# A minibinder against an actinomycete acyl carrier protein

The surface this binder covers is a mostly helical face of an acyl carrier protein from Actinomycetes. Leucine, isoleucine and alanine side chains run along one helix, flanked by acidic and basic residues, and a short helical stretch nearby presents glutamine, leucine and proline. A 69-residue minibinder lays two helices across this face.

Target sequence: MTQVMSNRMNELREVVAEVLEVEPEEITETSHFVDDHDADSLRAIEILARLEKMYKIEIPQTELPKMENLRAVHDVVKQYAGWQD

Starting binder: SPDLELNREIVRRVRPIAEQAKREVRAAARAALAGMPGEEGERETRRIRAVQIAQILYPYYRQLLRLLQ

Co-folded model of the target and the binder:
């Protein structure tokens, strides 16, 4: 379970880093995409769309306010993809 | 990657809509944050705008993804 969680978090980090055009090492679980990595609305929907395709899920745009850092993204994706710890 | 390039093409197509949405959302965000001065207020406004604009645009983004895939 812990190894699967780490792999999931690393997958999310890589996607977010690619969209935000930063190195994955710059993104921590709690760094704020807007404040710390210069995300804007277009980057946010790009991330959401990539995650939906990667995990074959639909995330309502009403979840966007929660998805401000990597930890929050993980928790939302876990909910909609049905990940088990 | 092909997914990144597809998404960037869609971004280019929605950007004019995004610029109009920024004006509409800026007025609403400033009204909600009246009295929060300086850099803190600017950061909070930026966070609120990013989310609100994303919520407006995402249905259009999804529609374009379906058409271009």
């Amino acid at each position: 379970m812990t190894q699967v969680m780490s792999n999931r978090m690393n997958e999310l980090r890589e996607v977010v880093a690619e969209v935000l055009e930063v190195e994955p090492e710059e993104i921590t679980e709690t760094s704020h995409f807007v404040d710390d990595h210069d995300a804007d609305s277009l980057r946010a929907i790009e991330i959401l769309a990539r995650l939906e395709k990667m995990y074959k899920i639909e995330i309502p745009q009403t979840e966007l306010p929660k998805m401000e850092n990597l930890r929050a993204v993980h928790d939302v994706v876990k909910q909609y993809a049905g990940w088990q710890d | 990657s092909p997914d990144l390039e597809l998404n960037r093409e869609i971004v280019r197509r929605v950007r004019p809509i995004a610029e109009q949405a920024k004006r509409e959302v800026r007025a609403a965000a400033r009204a909600a944050l009246a009295g929060m001065p300086g850099e803190e207020g600017e950061r909070e406004t930026r966070r609120i705008r990013a989310v609100q604009i994303a919520q407006i645009l995402y249905p259009y983004y999804r529609q374009l993804l379906r058409l271009l895939q």

All structures and binding effects described here are computed predictions, not measurements. Each round mutates the baseline, the best design so far, and its mutations are carried forward only where stated.

## The binder's N-terminus and target K53

Round 1 makes D3→Y in the binder's first helix, where the aspartate rests against target K53 and forms a salt bridge with it. At first look, the mutation seems neutral for predicted binding. The tyrosine lies against target R50 and K53, so contact with these long side chains may make up for the lost charge pair.

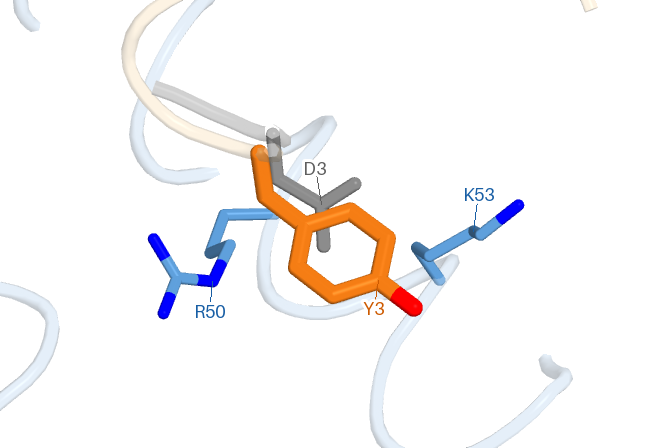
D3→Y beside target R50 and K53, with the old side chain gray, the new one orange and target residues blue. Dashes in these pictures mark polar contacts in a single prediction; the text follows the consensus of the predictions, so the two can differ.

## Around target Q61, L64 and P65

Round 2 combines A54→H and Q55→Y in the second helix. A54 sits against target S41, while Q55 hydrogen-bonds to the backbone of target Q61 and packs against Q61, L64 and P65. Once both mutations are made, the binder is predicted to grip far more loosely than the baseline does. No reliable bound arrangement emerges. Two rings may be too bulky here, though their effects cannot be separated.

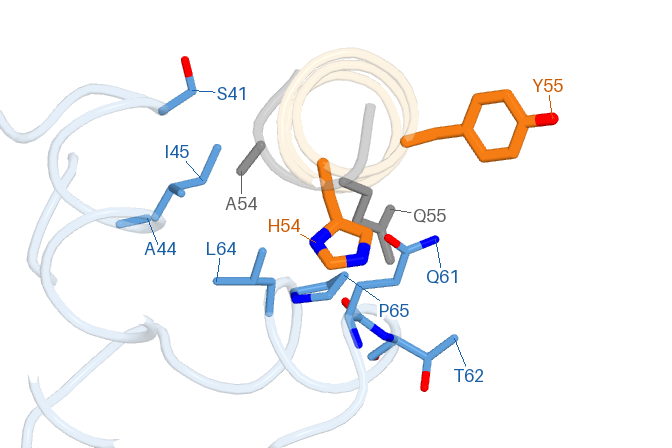
A54→H and Q55→Y near target S41, I45, Q61, L64 and P65.

Round 3 pairs Q55→S with N7→E, which replaces an asparagine lying against target E46. Adding the pair should make binding much weaker. The model cannot place this variant with confidence. A glutamate might be repelled by target E46, and serine might be too short to do the glutamine's work.

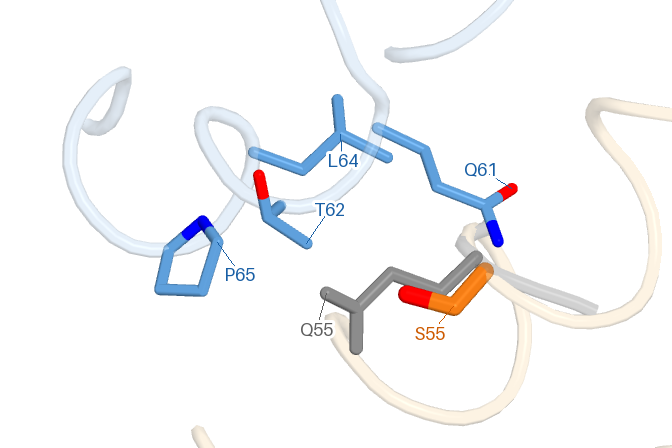
Q55→S with target Q61, T62, L64 and P65.

Round 4 makes Q55→A alone, removing the amide that reaches the backbone of target Q61. The variant's affinity is estimated to be lower than the baseline's. Its position on the target is uncertain, but the single mutation suggests that the glutamine's hydrogen bond, its packing, or both help seat the helix.

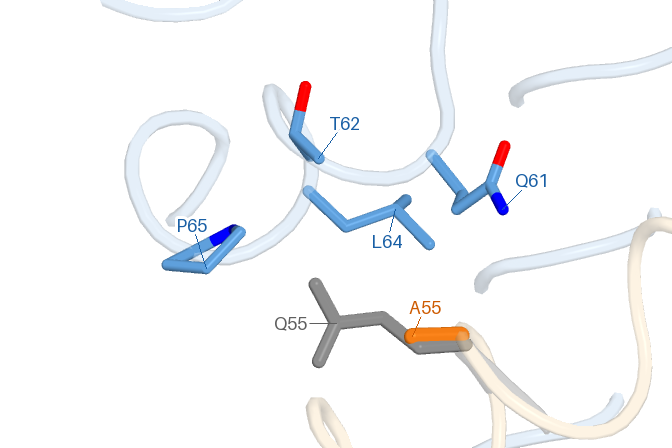
Q55→A with target Q61, T62, L64 and P65.

Round 5 makes P59→S, at a second-helix proline that only grazes target Q61. With serine in place, modelled binding is far weaker than for the baseline. There is no dependable bound structure, and so faint a contact does not explain the loss. Proline often bends a helix, and may here set the angle of neighbouring interface residues.

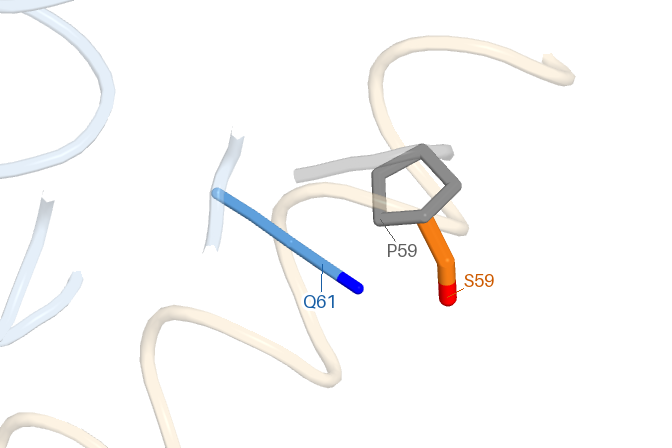
P59→S beside target Q61.

## Along the target helix from S41 to R50

Round 6 makes L4→A, shortening a leucine in light contact with target E18, E46 and R50. The mutation has no appreciable effect on predicted binding. Alanine still brushes target E18 and R50. Elsewhere, binder Y58 leaves target Q61, and binder R8 loses both a salt bridge to target E21 and an unfavorable approach to target R43, changes that may partly cancel.

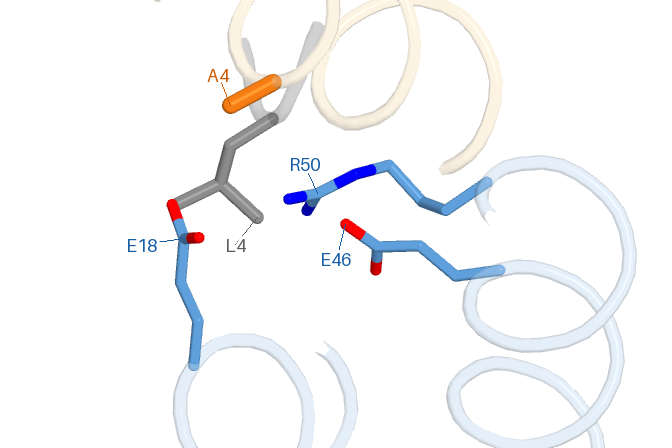
L4→A with target E18, E46 and R50.

Round 7 makes A18→S, adding a hydroxyl to a residue that just reaches target L42. On a quick reading of the prediction, binding seems unchanged. Serine lightly touches target S41 and L42, while binder R47 stops packing against target D35. This marginal position appears to accept either small side chain.

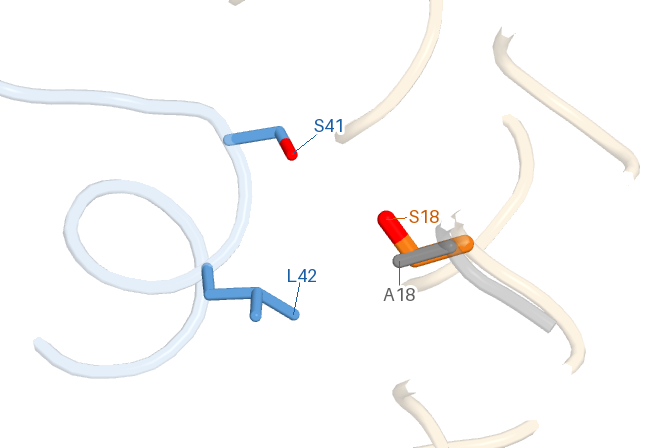
A18→S beside target S41 and L42.

Round 8 combines V11→M and K22→E. V11 lies against target L42, and K22 has no lasting contact with the target. Once these mutations are made, the binder is expected to hold on more tightly than the baseline does, and both are carried forward. Methionine keeps target L42 and extends to E46, although binder R47 no longer packs against target D35. The longer, flexible side chain may fill the interface better. Binder E22 stays out of contact but could ease repulsion within this arginine-rich binder, so neither mutation can take sole credit.

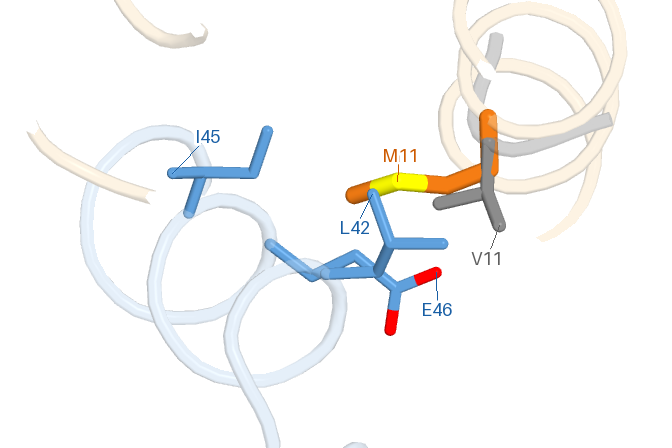
V11→M with target L42, I45 and E46.

## Near target A49 and P65

Round 9 makes L65→Q late in the second helix, where the leucine has no regular partner on the target. Adding it should leave binding about the same. The glutamine only skims target A49, which suggests that the position is too peripheral for its polarity to matter much.

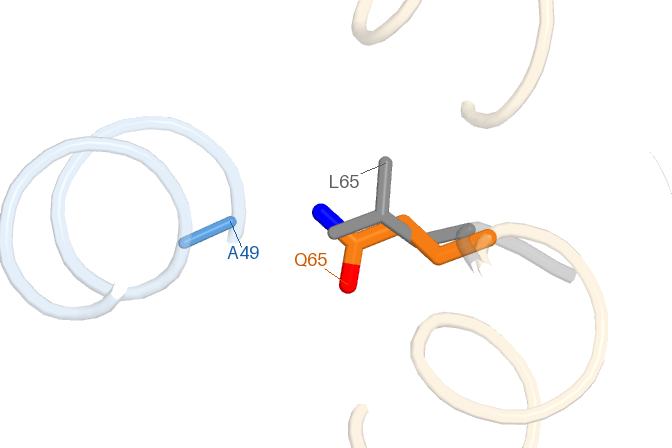
L65→Q near target A49.

Round 10 makes V51→A, trimming a valine that rests on target L64 and P65. This variant's affinity is estimated to be far below the baseline's. No well-defined complex is predicted. The valine's branched side chain probably fills a nonpolar space that a lone methyl group cannot.

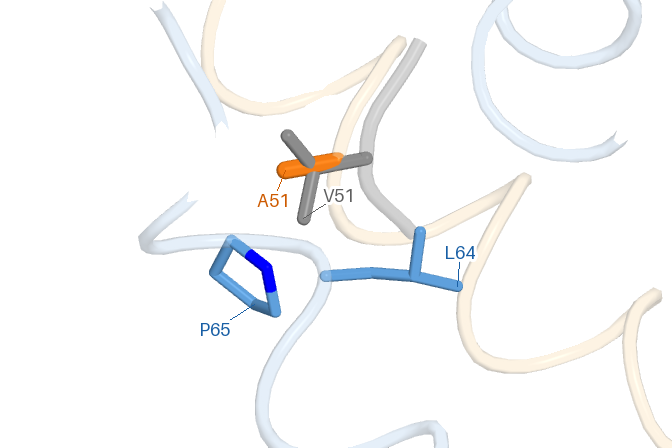
V51→A with target L64 and P65.

## The first helix opposite target E46 and R50

Round 11 makes N7→I. In the current baseline, this asparagine makes only glancing contact with target E46 and R50. With isoleucine in place, computed binding is far stronger, and the variant becomes the baseline.

Isoleucine settles against target A49 and R50. More of the first helix engages too, with binder L4 meeting target R50 and binder R15 and A18 meeting target L42. Binder Y58, meanwhile, gives up its packing on target I45 and A49 and its hydrogen bond to E52. A nonpolar side chain likely suits the alanine methyl and the arginine's hydrocarbon stem better than an amide does, and it appears to shift how the whole binder sits.

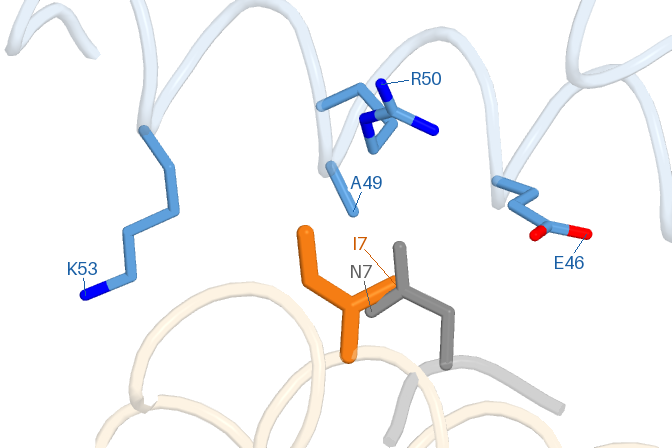
N7→I with target E46, A49, R50 and K53.

## The second helix between target S41 and Q61

Round 12 combines Q52→V and Q55→E. Q52 has no persistent target contact, while Q55 now hydrogen-bonds to target Q61 through both backbone and side chain, and packs against Q61 and L64. The pair weakens predicted binding. Valine grazes target S41, and glutamate keeps a hydrogen bond to target Q61 but loses the backbone bond and the packing. Among other shifts, binder M11 leaves target L42, binder R47 leaves target H32 and V34, and binder R15 nears the like charge of target R43. Burying a carboxylate may be costly, but the valine could also contribute.

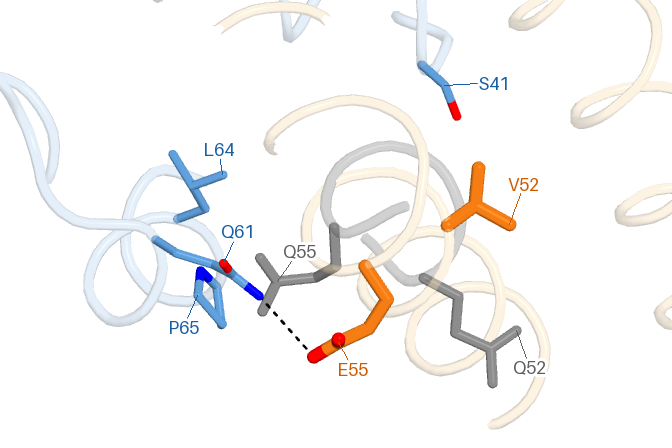
Q55→E and Q52→V with target S41, Q61, L64 and P65.

Round 13 makes A54→T, enlarging the alanine that sits against target S41. At first pass, the prediction looks neutral. Threonine packs against target I45 instead, while binder A50 loses target D40 and binder Q55 loses target L64. A modest increase in size seems to trade one set of contacts for another.

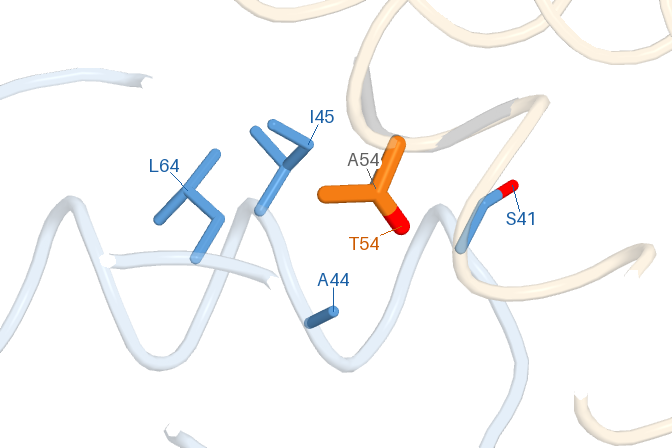
A54→T with target S41, A44, I45 and L64.

## The first helix over target R50 and L42

Round 14 makes L4→V, at a leucine that now leans on target R50. The variant's estimated affinity is close to the baseline's. Valine scarcely reaches that arginine, and binder A54 gains contact with target I45. Together with the earlier alanine, this suggests that a long side chain adds little at position 4.

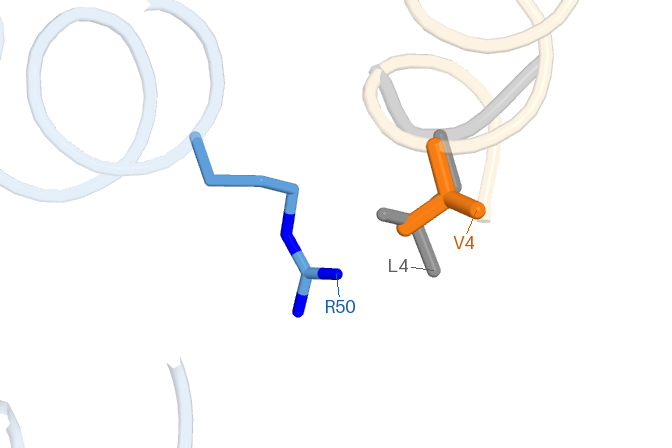
L4→V beside target R50.

Round 15 makes R15→F, replacing an arginine that lies against target L42. With phenylalanine in place, predicted binding is about the same as for the baseline. The ring covers the same leucine, so the contact probably needs only a hydrocarbon surface, which either residue supplies.

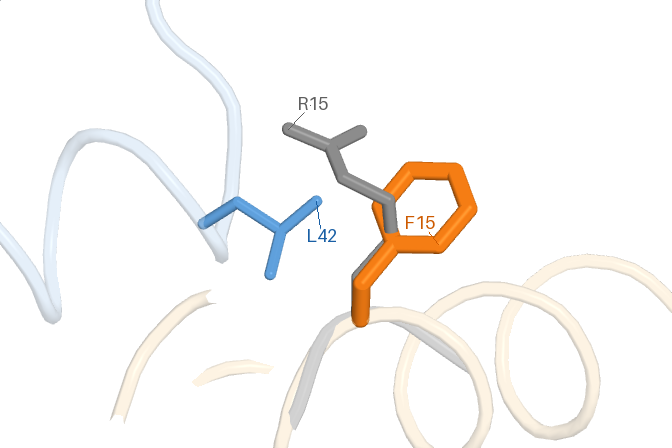
R15→F beside target L42.

## Along the second helix

Round 16 makes R49→V, at an arginine with no sustained contact with the target. The mutation improves predicted binding and joins the baseline. Valine does not engage the target either. Elsewhere, binder A54 gains packing against target I45, and binder R66 loses a salt bridge to target E58. The contacts do not clearly explain the gain, which may come indirectly from the binder's own packing or charge balance.

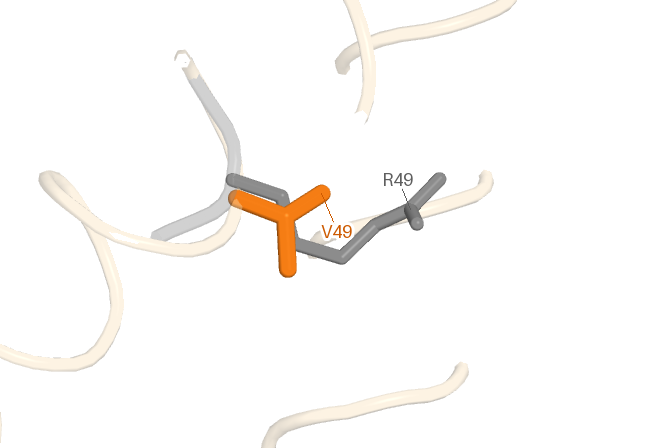
R49→V, with no target residue close enough to be drawn.

Round 17 makes Y61→N. The tyrosine spreads across target I45, L48, A49 and E52, and hydrogen-bonds to E52. Adding this mutation should make binding far weaker. The model finds no trustworthy placement for the variant. Asparagine is probably too short and polar to cover the nonpolar patch or reach the glutamate beyond it.

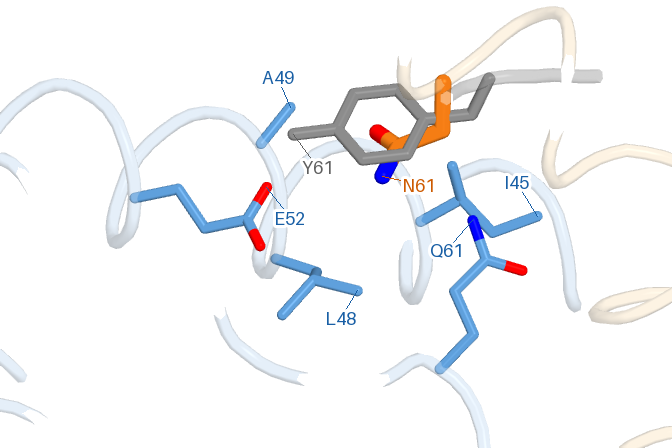
Y61→N with target I45, L48, A49, E52 and Q61.

Round 18 makes A50→Y, at an alanine touching target D40. Once it is made, the binder is predicted to grip about as tightly as the baseline does. Tyrosine contacts target V34, A39, D40, S41 and A44, and the backbones of binder Y50 and V49 hydrogen-bond to target S41. However, binder R47 loses its packing on target D35, and binder A54 loses target S41 and I45. The ring seems to win contacts at its neighbours' expense.

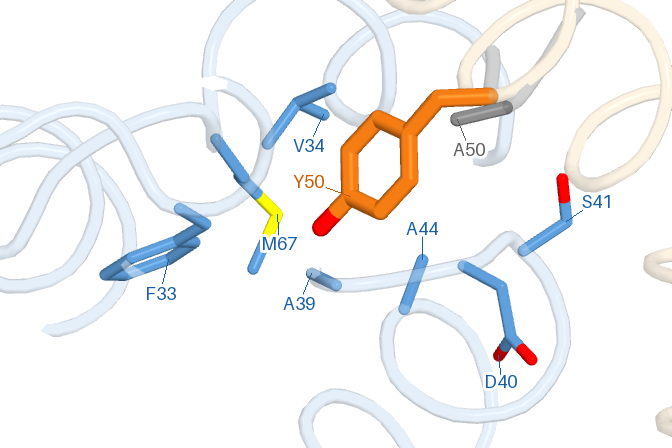
A50→Y with target V34, A39, D40, S41 and A44.

## The first helix across target L42 to K53

Round 19 combines I7→W and R15→M. I7 rests on target A49 and R50, and R15 on target L42. The variant's affinity is estimated to be far lower than the baseline's. Methionine keeps the leucine contact, but tryptophan lies against target I45 and E46 instead. Binder L4 loses target R50, and binder M11 loses target L42. Binder D3 trades packing for a salt bridge with target K53, and binder Q55 gains contact with target Q61, evidently without compensating. Since position 15 tolerates phenylalanine, the bulky indole is the likelier cause, though neither mutation is tested alone.

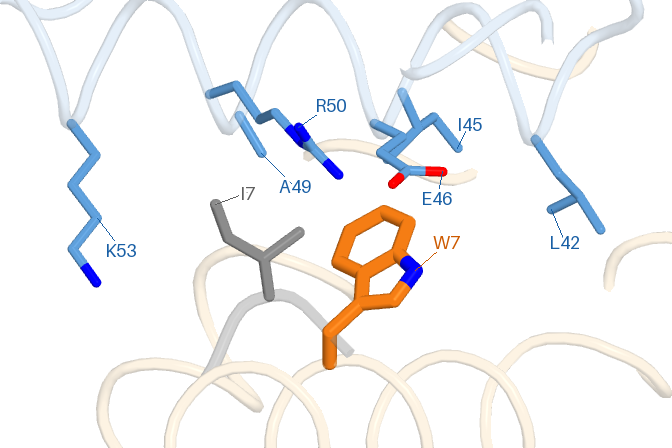
I7→W with target L42, I45, E46, A49, R50 and K53.

## The interface as a whole

The best design of the series is the baseline from round 16. It carries N7→I, V11→M, K22→E and R49→V, and is predicted to bind far better than the starting binder, in a confidently modelled complex.

Final binder: SPDLELIREIMRRVRPIAEQAEREVRAAARAALAGMPGEEGERETRRIVAVQIAQILYPYYRQLLRLLQ

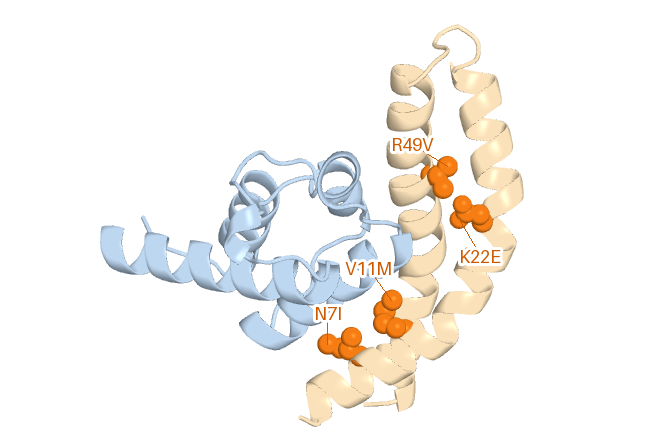
The final complex, with the target pale blue, the binder pale orange and the side chains that differ from the start as orange spheres.

The predictions favor well-fitted nonpolar cover for target L42, I45, L48 and A49. On the binder's first helix, this means isoleucine at position 7, against target A49 and R50, and methionine at 11, which is tested only together with glutamate at 22. On the second helix, they favor tyrosine at 61 to span the nonpolar patch and hydrogen-bond to target E52, valine at 51 against target P65, and glutamine at 55 beside target Q61 and L64. Proline at 59 and valine at 49 are also preferred, despite little or no contact with the target. At the edges, binder R47 pairs with target D35, and binder R62 with target E52 and E58, though no mutation tests these salt bridges directly.

Binder positions 3, 4, 15, 18, 50 and 65 each accept a substitution without predicted gain, as does 54 with threonine. The predictions disfavor shrinking binder V51, Q55 or Y61 and exchanging P59 for serine. On the less direct evidence of paired mutations, they also argue against large rings or negative charge at positions 7 and 55, and against histidine at 54.